A protein surface that mixes charged side chains with aliphatic and aromatic ones poses a chemical trade-off: a binder gains by covering nonpolar groups, but pays for any charge it strips of water and leaves without a partner. The site considered here is such a surface, on a ribosomal protein/NADH dehydrogenase domain-containing protein from Saccharomycetales, and the binder is a nanobody.

Target sequence: MSQMFPKLPTGRFTRQFARLNNIANFPNSAVRVPATVNRLELVLKQNVQQGHMGLHQFKKWNLPTIQFHNPELCIVVKRVKVESKDEALKVPASLVINYTDGTSKTFDCKNKRSEDIMTQFIDLTGAEKVPDSEIPVWGRK

Starting nanobody: QVQLQESGGGLVQAGGSLRLSCAVSGISISNINMYWYRQAPGKQRELVAIIDSDGGTMYADSAKGRFTISRDNTKNTVYLQMDNLKPEDTAVYYCNAIINYRSYWGQGTQVTVSS

Residues are numbered sequentially along each chain, not by an antibody convention. Every structure is computed rather than measured, as is every outcome, which reflects how a model rates the predicted interface. The starting nanobody cannot be placed reliably on the target.

## Step 1: position 52

Glutamate in place of Asp52, in CDR2, ranks worse, and the starting design is retained. The replacement keeps the negative charge and adds a methylene group. Neither version has a dependable pose, so contacts cannot explain the difference.

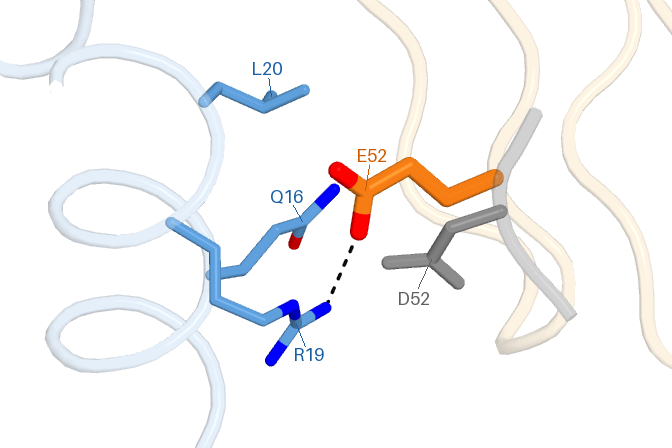
Glutamate (orange, new) in place of Asp52 (gray, old), with target residues Gln16, Arg19 and Leu20 in blue. The close-ups each come from a single predicted structure, whose polar contacts are dashed; a bond that most other predictions lack is treated as absent in the text.

## Step 2: position 33

With aspartate in place of Asn33, in CDR1, the nanobody ranks far better and becomes the best design so far. It now adopts a well-defined pose in which Asp33 forms a salt bridge with target Arg19. Asparagine and aspartate are nearly the same size, which suggests that the new charge helps to locate the binder on this helix.

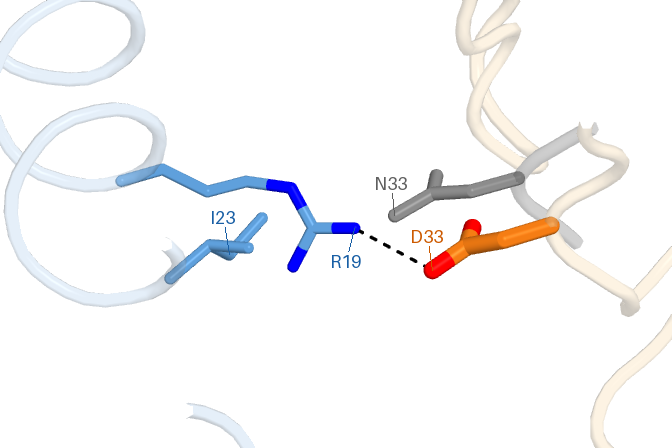
Aspartate in place of Asn33, with target Arg19 and Ile23.

## Step 3: position 101

Leucine in place of Tyr101, in CDR3, ranks far worse and is discarded. The tyrosine lies against target Lys59, Leu63, Pro64 and Val77 and hydrogen-bonds to the backbone of Lys59, while its own backbone bonds to target Gln67. With leucine, the whole pose becomes uncertain. Hydrophobic character alone appears insufficient here, at least in this design.

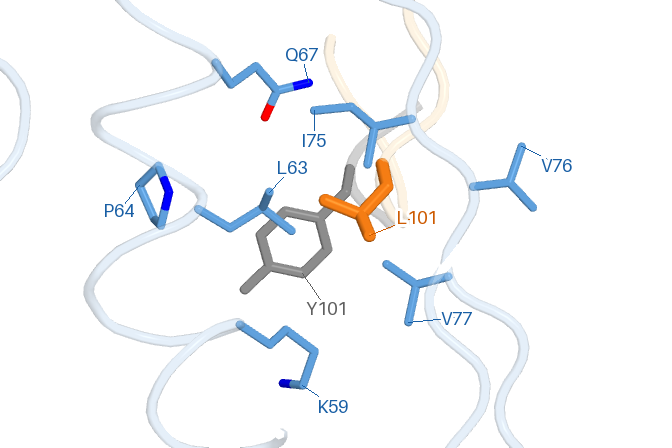
Leucine in place of Tyr101, laid onto the earlier pose, with target residues including Lys59, Leu63, Pro64 and Val77.

## Step 4: position 58

The design with glutamate in place of Met58, in CDR2, ranks far worse, so methionine stays. Met58 rests against target Leu20 and Trp138, whereas the variant has no reliable placement. A likely reason is the cost of bringing a carboxylate into this nonpolar patch.

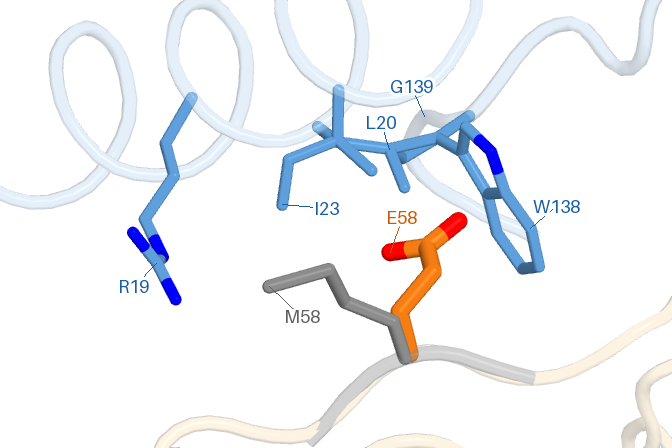
Glutamate in place of Met58, superimposed on the earlier pose, with target residues including Leu20 and Trp138.

## Step 5: position 101

Alanine in place of Tyr101 ranks far worse, and tyrosine is kept. A methyl group can reproduce neither the ring's packing nor the hydrogen bond to the backbone of target Lys59, and the model no longer settles on a pose. At this stage the interface seems to depend on something that tyrosine supplies and both alanine and leucine lack.

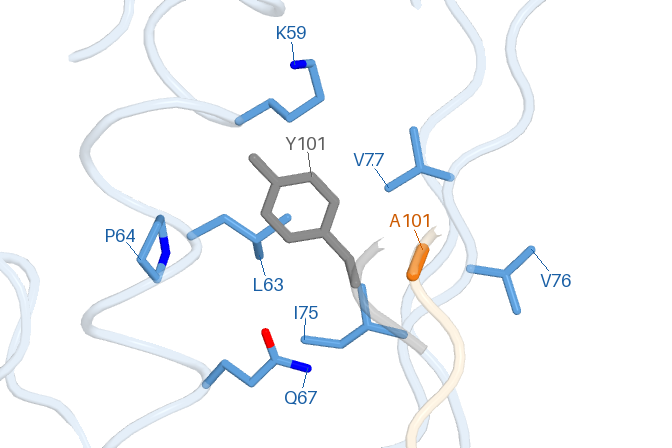
Alanine in place of Tyr101, laid onto the earlier pose, with target residues including Lys59, Leu63, Pro64 and Val77.

## Step 6: position 59

Asparagine in place of the binder's Tyr59, in CDR2, leaves the ranking about the same and is not adopted. The tyrosine only grazes target Trp138, and asparagine makes no consistent contact. Binder Leu47 also loses its packing against Trp138. Neither contact appears decisive in this design.

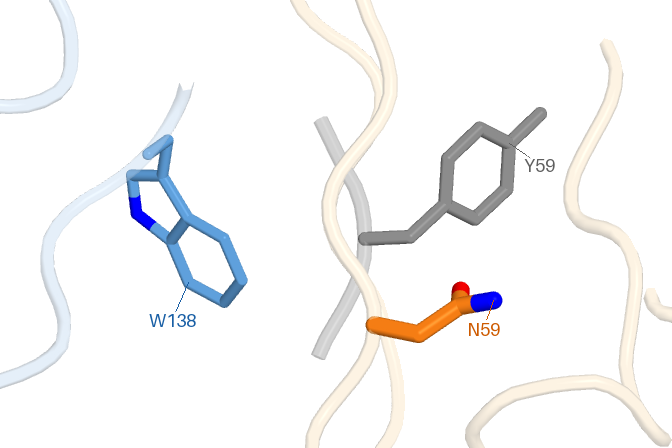
Asparagine in place of Tyr59, with target Trp138.

## Step 7: position 57

Arginine in place of Thr57, in CDR2, ranks better and is carried forward. The threonine's backbone hydrogen-bonds to target Gln16, while the arginine merely brushes target Phe17. These contacts do not account for the improvement.

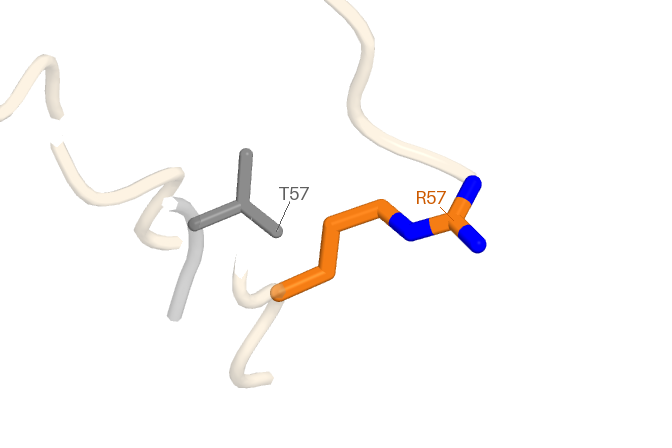
Arginine in place of Thr57, with no target residue near enough to be drawn.

## Step 8: position 52

Glutamate in place of Asp52, now alongside Asp33 and Arg57, ranks far worse and is dropped. The aspartate makes glancing contact with target Gln16, Arg19 and Leu20, but with glutamate the complex is no longer predicted with confidence. The longer side chain may carry its charge too close to the nonpolar Leu20, although an uncertain pose cannot confirm this.

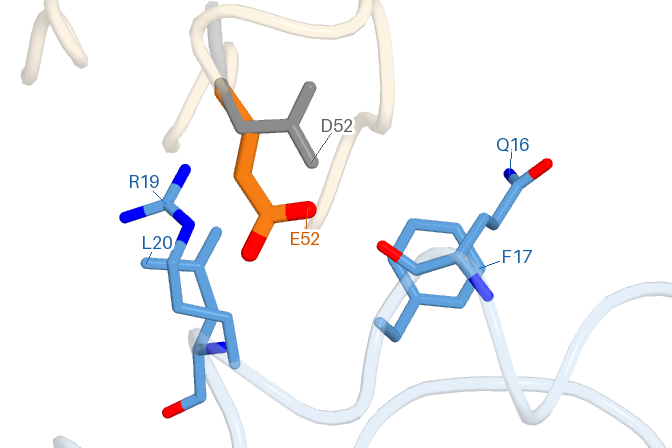
Glutamate in place of Asp52, overlaid on the earlier pose, with target Gln16, Phe17, Arg19 and Leu20.

## Step 9: position 33

With alanine in place of Asp33, the design ranks far worse, and aspartate remains. The salt bridge to target Arg19 disappears, and alanine finds no lasting contact of its own. Both neutral residues seen here, asparagine and alanine, fall well behind aspartate, which supports the idea that this charge pair anchors the interface.

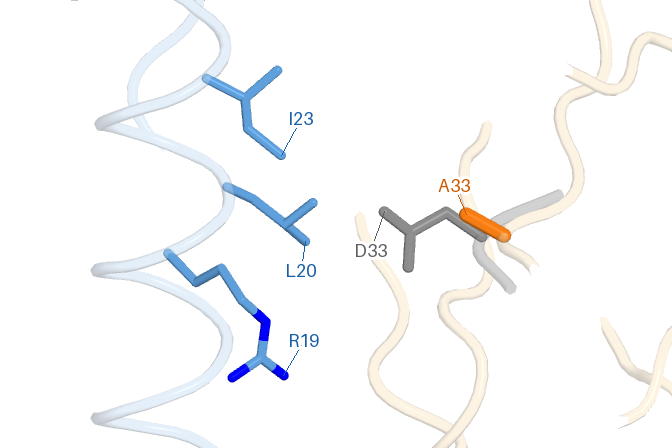
Alanine in place of Asp33, with target Arg19, Leu20 and Ile23.

## Step 10: position 58

Alanine in place of Met58 ranks better and enters the best design so far. Methionine at this stage contacts target Phe17, Leu20 and Trp138. Alanine keeps only the contact with Trp138, but the neighbouring binder Tyr59 gains a backbone hydrogen bond to that same tryptophan. A smaller side chain may let the backbone approach more closely. Together with the glutamate result, this suggests a preference for a small, nonpolar residue.

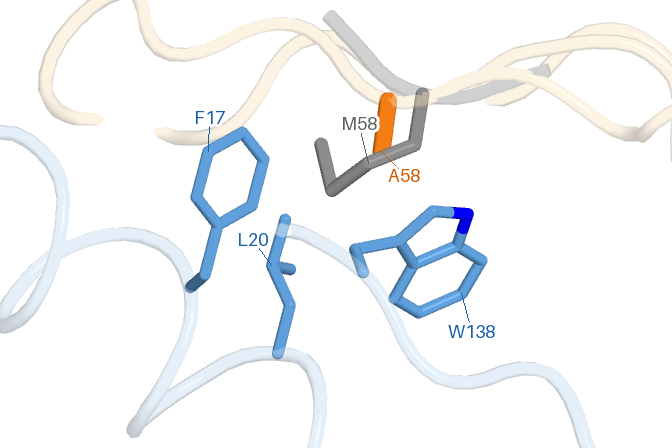
Alanine in place of Met58, with target Phe17, Leu20 and Trp138.

## Step 11: positions 52 and 53

Leucine in place of Asp52 and aspartate in place of Ser53, both in CDR2, together rank better, and both are kept. Where Asp52 packs only against target Leu20, leucine also covers Gln16 and Arg19. Ser53 makes marginal contact with target Arg19, whereas Asp53 forms a salt bridge with it. Nearby, binder Asp54 gains packing against target Gln16, and binder Ala58 against target Leu20.

In effect, the negative charge moves one position along the loop, leaving a hydrocarbon side chain against the helix. Both changes make chemical sense, but their contributions cannot be separated here.

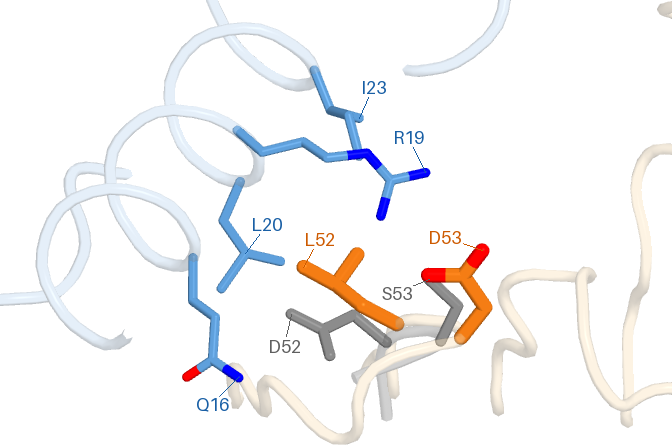
Leucine in place of Asp52 and aspartate in place of Ser53, with target Gln16, Arg19, Leu20 and Ile23.

## Step 12: position 101

Valine in place of Tyr101 ranks about level with the best design so far, which keeps its tyrosine. Valine preserves the packing against target Lys59, Leu63 and Val77 and the backbone hydrogen bond to Gln67. It gives up the contact with target Pro64 and the hydrogen bond to Lys59, and picks up Ile75.

Neither the ring nor its hydroxyl therefore seems essential in this design. Valine's branched shape may fit where leucine and alanine do not, or the intervening CDR2 replacements may have made the position more tolerant. Because the backgrounds differ, both readings remain open.

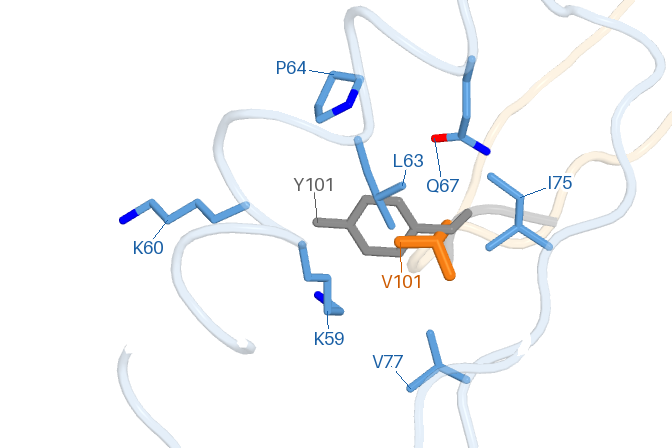
Valine in place of Tyr101, with target residues including Lys59, Leu63, Gln67, Ile75 and Val77.

## Step 13: position 52

The nanobody ranks worse with valine in place of Leu52, so leucine stays. Valine still meets target Leu20 but no longer reaches Gln16 or Arg19. Binder Asp53 also loses its salt bridge to Arg19, and binder Asp54 its packing against Gln16. Leucine's extra reach appears to support its neighbours' contacts as well as its own. Length alone is unlikely to be enough, given how glutamate fares here.

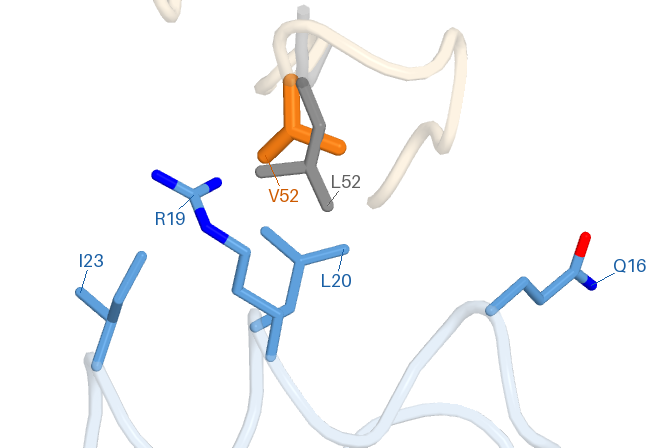
Valine in place of Leu52, with target Gln16, Arg19, Leu20 and Ile23.

## Step 14: positions 50 and 101

Threonine in place of Ile50, in CDR2, combined with phenylalanine in place of Tyr101, ranks worse, and neither is retained. Ile50 sits against target Leu20 and Trp138, while the smaller, more polar threonine holds no persistent contact. Phenylalanine lacks the hydrogen bond to the backbone of target Lys59, but keeps tyrosine's other contacts and adds target Ile75. Since valine loses the same bond at little cost, position 50 is the likelier cause, though neither replacement is tested alone.

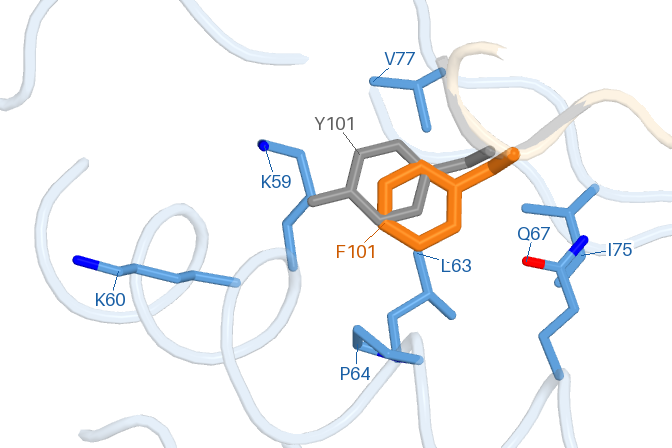
Phenylalanine in place of Tyr101, with target residues including Lys59, Leu63, Pro64, Ile75 and Val77.

## Step 15: positions 54 and 102

A variant with methionine in place of Asp54, in CDR2, and methionine in place of Arg102, in CDR3, ranks worse and is set aside. Asp54 both packs against and hydrogen-bonds to target Gln16, which Met54 only skims. Position 102 trades a faint contact with target Ile75 for packing against Val76. The lost polar interaction may outweigh the new nonpolar one, but the outcome belongs to the pair.

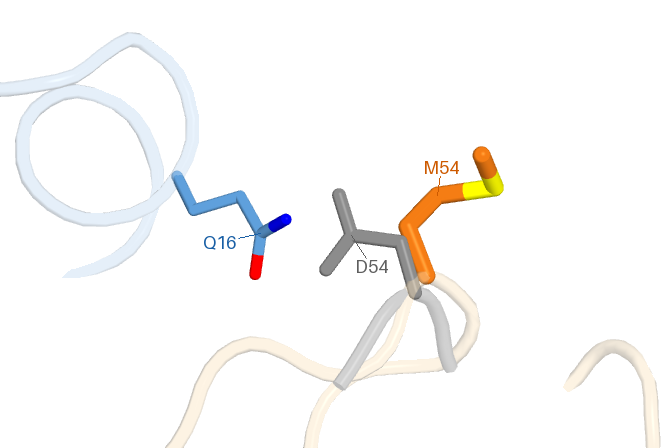
Methionine in place of Asp54, with target Gln16.

## What the predictions favor

The best design overall comes from step 11 and carries Asp33, Leu52, Asp53, Arg57 and Ala58. It ranks far better than the starting nanobody, and its interface is predicted with confidence.

Final nanobody: QVQLQESGGGLVQAGGSLRLSCAVSGISISNIDMYWYRQAPGKQRELVAIILDDGGRAYADSAKGRFTISRDNTKNTVYLQMDNLKPEDTAVYYCNAIINYRSYWGQGTQVTVSS

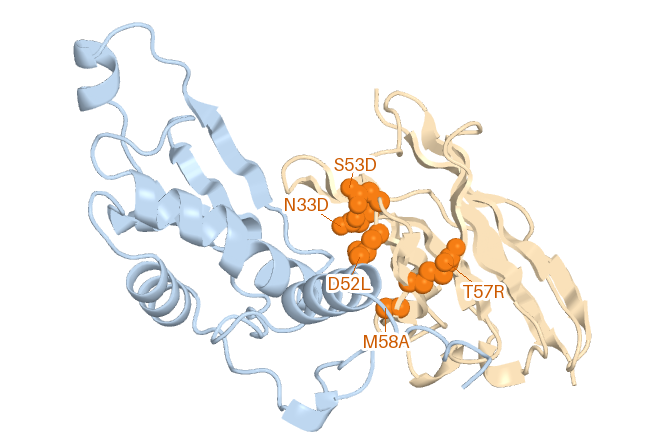
The final complex, with the target in pale blue, the binder in pale orange and the side chains that differ from the start as orange spheres.

The predictions favor acidic side chains around target Arg19 and Gln16, next to nonpolar ones over Leu20 and Trp138. Binder Asp33 is the best-supported anchor, while Asp53 shares its partner Arg19 and Asp54 hydrogen-bonds to Gln16. The nonpolar patch is covered by binder Ile50, a leucine at position 52 and a small alanine at 58, with the backbone of Tyr59 bonded to target Trp138. Binder Arg57 is favored for reasons the contacts leave unclear.

Elsewhere on the site, binder position 101 packs among target Lys59, Leu63 and Val77 and bonds through its backbone to Gln67. Tyrosine serves throughout, and valine does about as well in the final background. Further contacts, whose binder residues are never varied, come from Ile98 against target Gln67 and from the framework: Tyr37 and Trp105 against target Pro71, and Leu47 against target Phe68 and Trp138.

The predictions disfavor removing the binder's charge at 33, placing glutamate at 52 or 58, and shortening Leu52 to valine. Leucine and alanine at 101 also rank poorly in the early design where they are tried. The case for preserving Ile50 and Asp54 is more tentative, because it rests on paired replacements.